# Nanobody substitutions against a phage tail assembly protein

The target was a phage tail assembly protein from Pseudomonadota: MNQTHSQQIIAGHITVQLRQATTFNGVLRDSLTLRAPLVRDIRNAQRLTSDETEREMQLFASLAEVSVAELEGMAWRDYRRLQEAYFRLAADDDTGAGPTAPIAATAG

The starting nanobody, numbered sequentially along its chain: QVQLQESGGGLVQAGGSLRLSCAASGSVSEYNRWTWYRQAPGKQREWVATMLNGIVKMYASSVEGRFTLSRDNAKNTVYLQMNSLKPEDTAVYYCNLYDRGRNYWGQGTQVTVSS

Folding the sequences together gives this model.
Amino acid sequence: MNQTHSQQIIAGHITVQLRQATTFNGVLRDSLTLRAPLVRDIRNAQRLTSDETEREMQLFASLAEVSVAELEGMAWRDYRRLQEAYFRLAADDDTGAGPTAPIAATAG
Amino acid sequence: QVQLQESGGGLVQAGGSLRLSCAASGSVSEYNRWTWYRQAPGKQREWVATMLNGIVKMYASSVEGRFTLSRDNAKNTVYLQMNSLKPEDTAVYYCNLYDRGRNYWGQGTQVTVSS
């Protein structure tokens, strides 16, 4: 776990570079931008009573302004990068836990 | 005040499965972070998996594809389904909840995977 999260938050957004270009809103893209979630975004996603995977994809679809079907078309490792980007936008860093921990990968 | 209780550990043969549970007593807010850590004898504590706000999940690379987090809101419980277990998964597994600025820890549950 020596990877550096190279994506940076700019004006409350983070842009994820895709290793495999994917079509979003009819356009082939090699990147996808997430905005930071508002409380409303979290509450809307939590209100969905479907399984947890569906909630996650609905949240990401909203934050990136794309459809769930389009997210399902992403390469898995690009989707994982999307998850990592979300954690950087939304995680509270005061505990130092989880995937955003320093390169030394020390938990807790 | 929240108290956490882990359960579901035990002895299993390599290739087997276990499901760990972490149940919270008391009130847990909607904006929380559930994390599983593990610690093998003589090693440092290792991050395993995190669920943020009951929506987004991340896993350590060593367990991705084999372990799955899930949550039962009605029981205020998170689960770690551990499949395709290997001897290197042997450890005490700890549940952590970060909620409203405070960390809560369980006492741990032992998982032992025999070859």

All structures and binding effects here were computed, not measured.

## 1. N53->H/K57->R

In CDR2, N53 lay against target I42 and made a backbone hydrogen bond with Q46, while K57 formed a salt bridge with target E52. Predicted binding was much stronger, and this mutant became the parent.

H53 kept those contacts, reached target Y86 and A90, and hydrogen-bonded to Y86. R57 traded the salt bridge for packing on target E52 and a hydrogen bond to T53. The pose also shifted, so neither substitution could be credited alone.

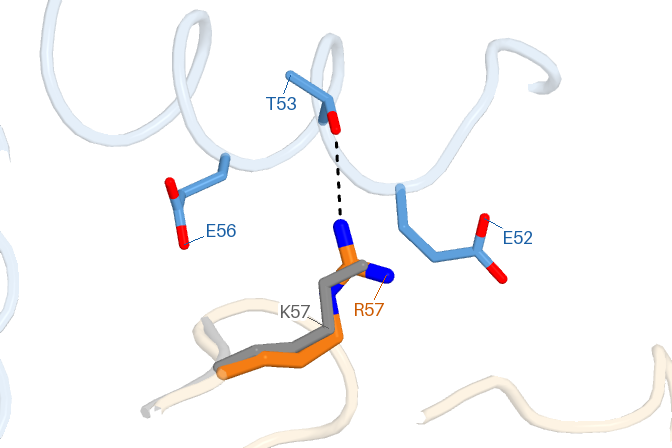
K57->R near target E52, T53 and E56, with the old side chain gray, the new one orange and target residues blue. Here and below, any dashes link polar atoms that lie close in one sampled model; a bond that most other predictions lack is treated as absent in the text.

## 2. H53->L/I55->M/M58->F

H53 bonded to target Y86, I55 nestled among target I42, A45, Q46, R55, E56 and L59, and M58 touched target Q83, E84 and F87. Predicted binding became far weaker.

No reliable pose emerged. Losing histidine's polar ring or isoleucine's branched shape might have been responsible.

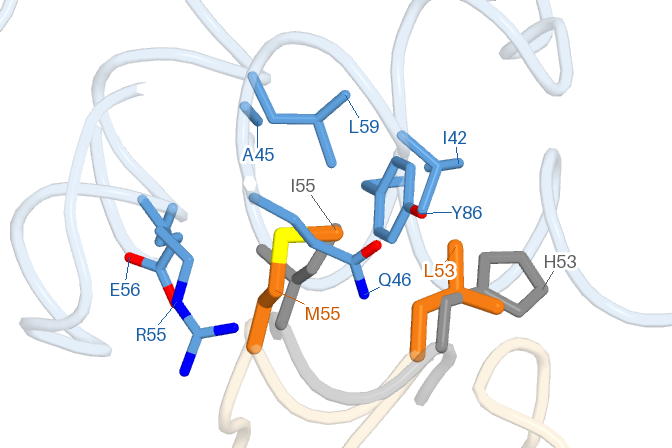
I55->M and H53->L with target I42, Q46, L59 and Y86.

## 3. R33->L/L52->W/R57->K

R33 in CDR1 touched target D94, L52 rested on target Y86, F87, A90 and A91, and R57 contacted target E52, T53 and E56. The mutant had much weaker predicted binding.

It could not be placed confidently. Tryptophan may have overfilled the leucine site, though two other changes came with it.

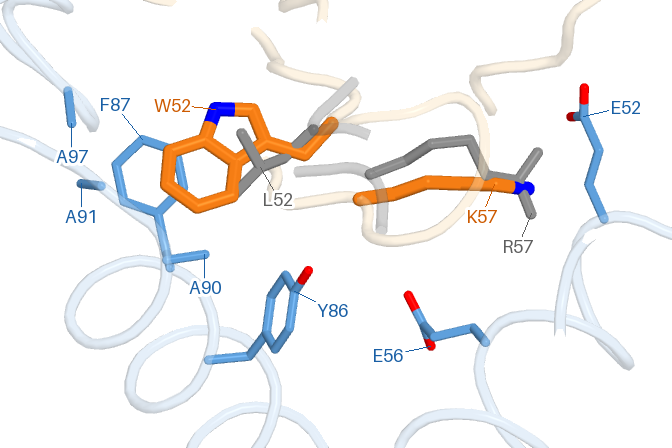
L52->W and R57->K near target E52, E56, Y86 and F87.

## 4. T50->A

T50 in CDR2 leaned on target F87. Alanine strengthened predicted binding and was carried forward.

A50 still touched that ring, and binder R57 gained a salt bridge with target E52. A small nonpolar side chain probably suited the aromatic surface better than one carrying a hydroxyl.

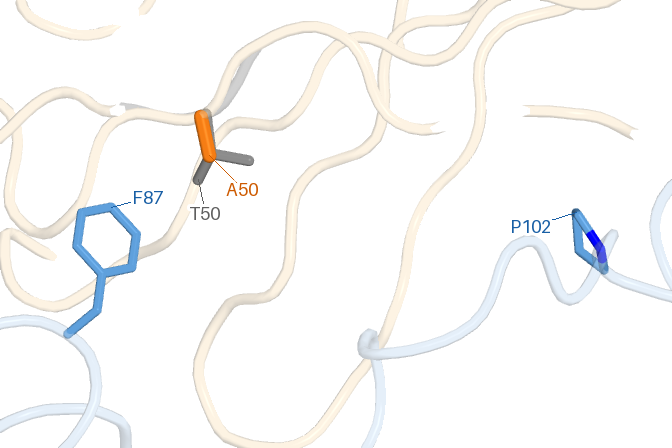
T50->A beside target F87.

## 5. M58->F

M58 lay across target Q83, E84 and F87. Predicted binding hardly changed, so the parent stayed.

F58 contacted target R80, E84 and F87, and binder R57 and Y59 gained backbone hydrogen bonds to target Q83 and R80. These extra contacts brought no clear benefit.

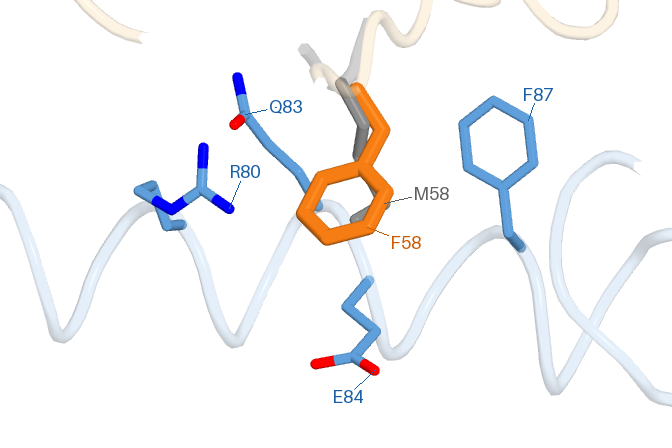
M58->F with target R80, Q83, E84 and F87.

## 6. V56->N

V56 in CDR2 was surrounded by target E56, F60, Q83, Y86 and F87. With asparagine, predicted binding was weaker.

N56 hydrogen-bonded to target E56 but lost F60 and Q83, and binder H53 let go of target Y86. A polar amide was probably a poor fit among three aromatic rings.

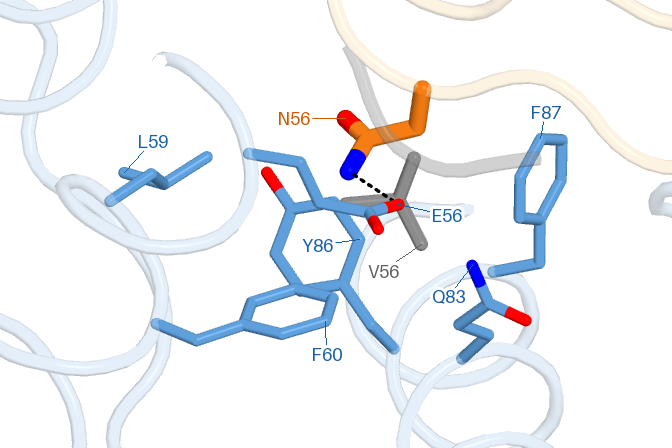
V56->N among target E56, F60, Y86 and F87.

## 7. N103->D

N103 in CDR3 only grazed target T95. The substitution left predicted binding about the same and was not kept.

D103 made no lasting contact, suggesting that this position lay outside the working interface.

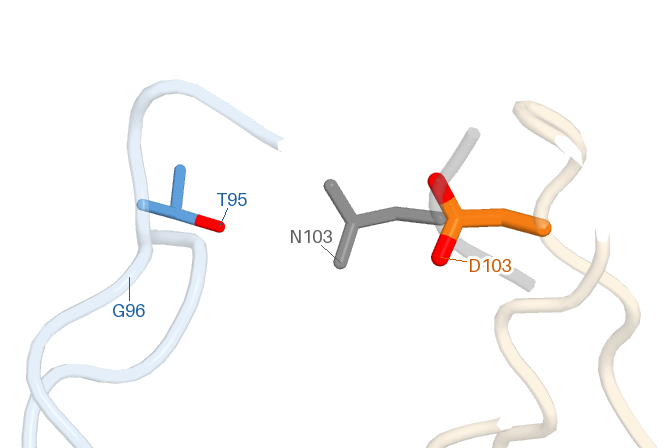
N103->D near target T95 and G96.

## 8. R33->K

In this parent, R33 merely brushed target F87, A91, D93 and G96. Predicted binding came out stronger, making this the new parent.

K33 packed against target F87, formed a salt bridge with D93 and hydrogen-bonded to T95. Binder L52 and Y98 also gained contacts nearby. The charge was unchanged, so lysine's slimmer tip likely fitted this acidic loop better.

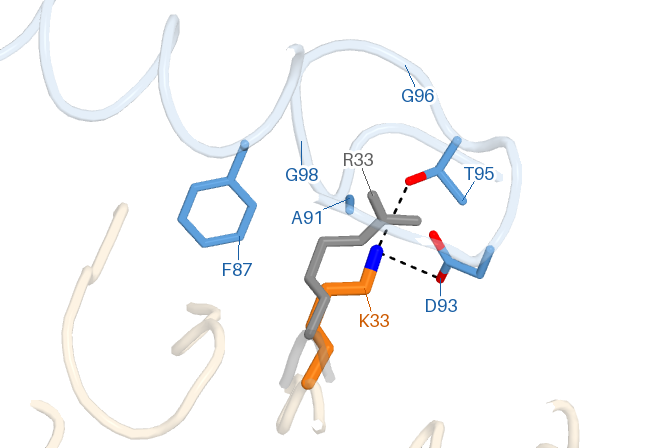
R33->K with target F87, D93 and T95.

## 9. G54->M/M58->F/Y59->V

Within CDR2, G54 skimmed target R55, M58 touched target Q83, E84, F87 and P99, and Y59 had no stable contact. Together the substitutions gave stronger predicted binding, and all were kept.

M54 contacted the target only lightly, F58 reached target R80, and V59 made a backbone hydrogen bond with it. Binder R57 gained a salt bridge with target E56. M58->F alone had been neutral and had already produced that backbone bond, hinting that the gain involved position 54, position 59 or the combination.

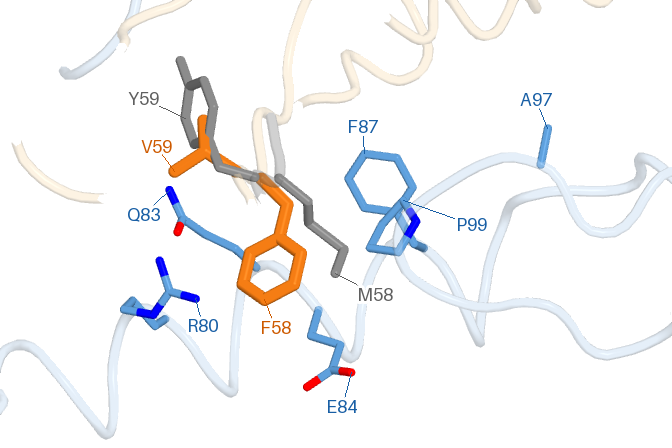
M58->F and Y59->V near target R80, E84, F87 and P99.

## 10. M54->Q/I55->D

M54 sat at the edge of target Q46 and R55, whereas I55 packed against both and against target I42, A45 and L59. Predicted binding was far weaker.

The model found no convincing pose. Putting a charge into isoleucine's largely hydrophobic site was the likelier cause, although it was not tested separately.

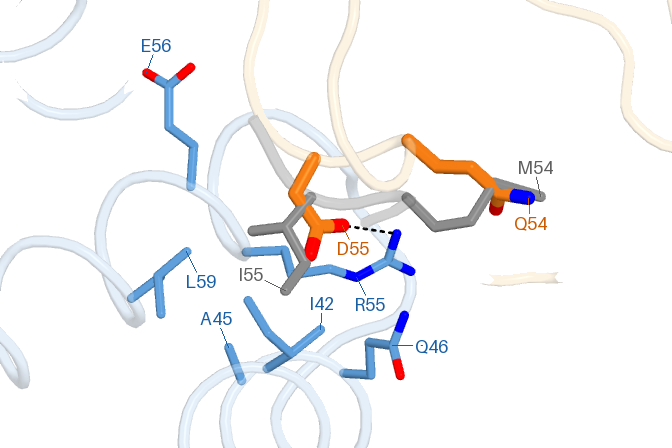
I55->D and M54->Q near target I42, A45, R55 and L59.

## 11. F58->R

F58 covered target R80, E84, F87 and P99. Arginine made little difference to predicted binding, and phenylalanine was retained.

R58 formed a salt bridge with target E84 and still packed on F87 and P99, but binder V59 lost its bond to target R80. The gains and losses may have cancelled.

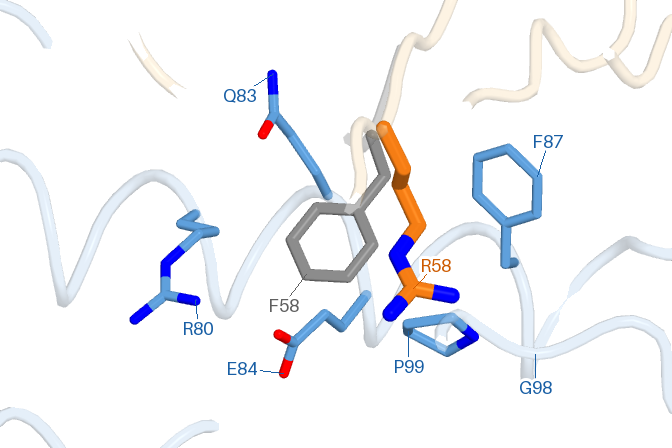
F58->R with target R80, E84, F87 and P99.

## 12. L52->F/I55->P

L52 sat against target Y86, F87, A90 and A91, and I55 occupied the patch around target I42 and L59. This pair made predicted binding much weaker.

No dependable pose was obtained. Phenylalanine may have been too bulky, or proline may have distorted CDR2.

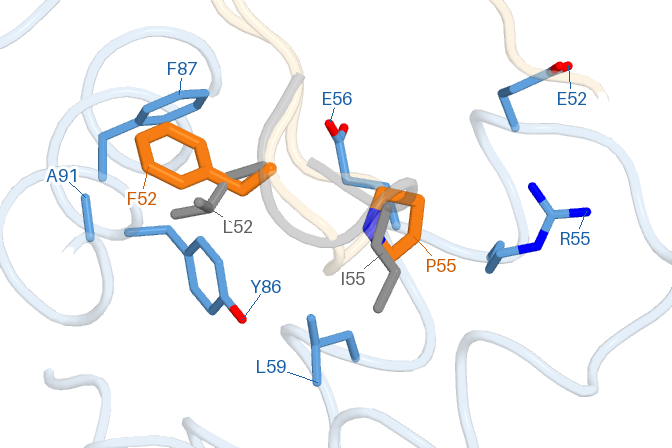
I55->P and L52->F, overlaid on the parent's pose, near target L59, Y86 and F87.

## 13. V56->S

V56 filled the space between target E56, F60, Q83, Y86 and F87. Serine led to far weaker predicted binding.

S56 hydrogen-bonded to target E56 but lost F60, Q83 and F87, and binder H53 stopped packing on target Y86. As with asparagine, a hydrogen bond apparently could not replace nonpolar packing.

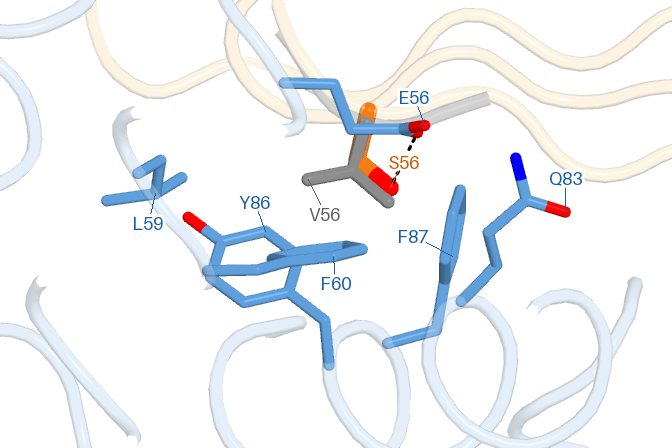
V56->S among target E56, F60, Y86 and F87.

## 14. Y98->N

Y98 in CDR3 lay on target D92 and D93 and hydrogen-bonded to the D92 backbone. Predicted binding was essentially unchanged, and the parent was kept.

N98 had no persistent contact, so the tyrosine's interactions with this loop probably contributed little.

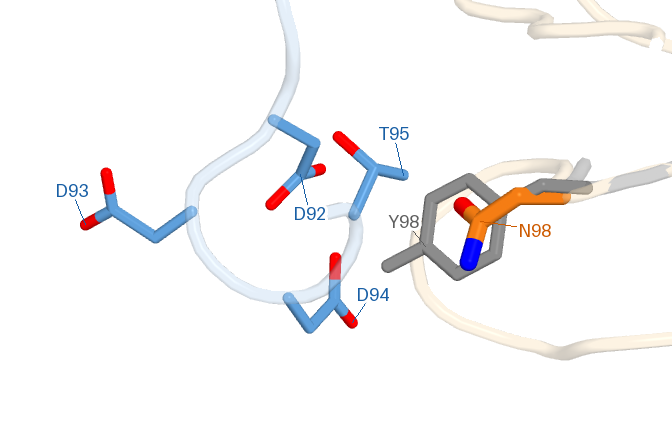
Y98->N beside target D92 and D93.

## 15. M54->Q/V56->T/F58->V

M54 lightly touched target Q46 and R55, V56 sat among target F60, Y86 and F87, and F58 spanned target R80, E84, F87 and P99. The result was much weaker predicted binding.

Q54 and T56 kept their predecessors' contacts, but V58 no longer reached target R80 or E84. Binder H53 lost its packing on target Y86, and R57 its salt bridge with target E56. Polarity at 56 and a short side chain at 58 were both plausible causes.

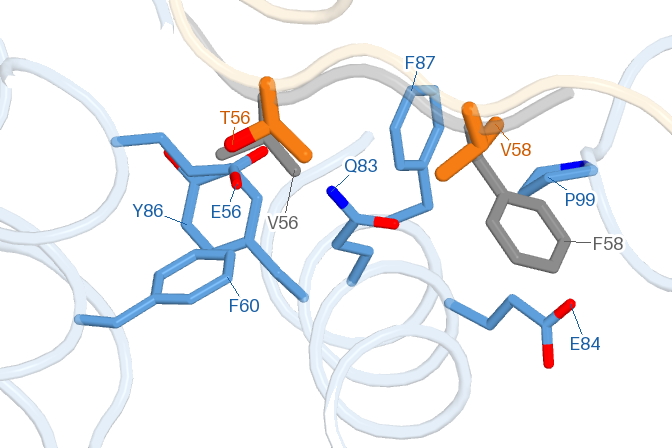
V56->T and F58->V with target F60, E84, Y86 and F87.

## 16. V56->P/R57->G

V56 occupied the target's aromatic pocket, and R57 engaged target E52, T53, E56 and Q83, partly through backbone hydrogen bonds. Predicted binding was far weaker than the parent's.

The pose was too uncertain to interpret. Proline beside glycine could have disrupted the CDR2 backbone, and the arginine's charge was gone too.

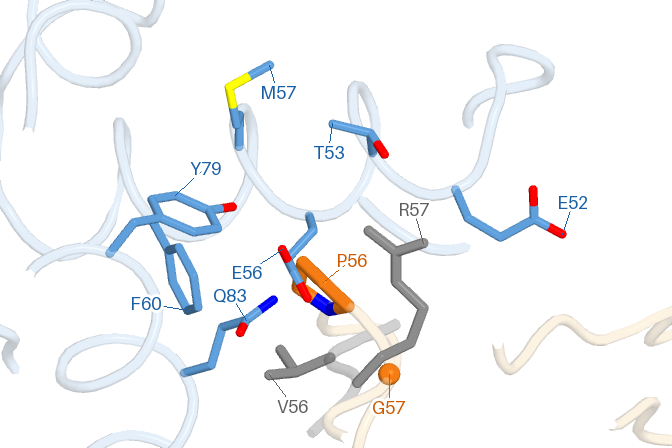
V56->P and R57->G, overlaid on the parent's pose, near target E52, T53, E56 and F60.

## The final design and what the target wants

The best design was mutant 9, carrying R33->K/T50->A/N53->H/G54->M/K57->R/M58->F/Y59->V. Its modelled interface was confident, and its predicted binding was much stronger than the starting nanobody's.

Final sequence: QVQLQESGGGLVQAGGSLRLSCAASGSVSEYNKWTWYRQAPGKQREWVAAMLHMIVRFVASSVEGRFTLSRDNAKNTVYLQMNSLKPEDTAVYYCNLYDRGRNYWGQGTQVTVSS

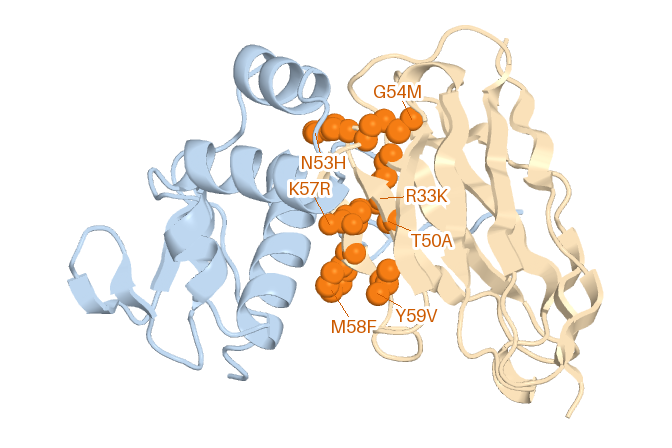
The final complex, with the target pale blue, the binder pale orange and side chains that differ from the start as orange spheres.

The predictions favored an interface carried by CDR2, with aliphatic side chains on the target's helices: A50 and L52 against target F87, I55 against target I42 and L59, and V56 among target F60, Y86 and F87. Around that core they favored K33 facing target D93, and the pair of H53, bonding to target Y86, and R57, beside target E52 and E56. Binder position 58 accepted methionine, phenylalanine or arginine, all large side chains. M54 and V59 helped only as part of a tested group, and the CDR3 substitutions at 98 and 103 mattered little.

The clearest thing to avoid was a polar residue at binder position 56, even one that added a hydrogen bond. The predictions also disfavored every mutant that put an aromatic at 52, replaced I55 or brought proline into CDR2, though each of those carried other substitutions too.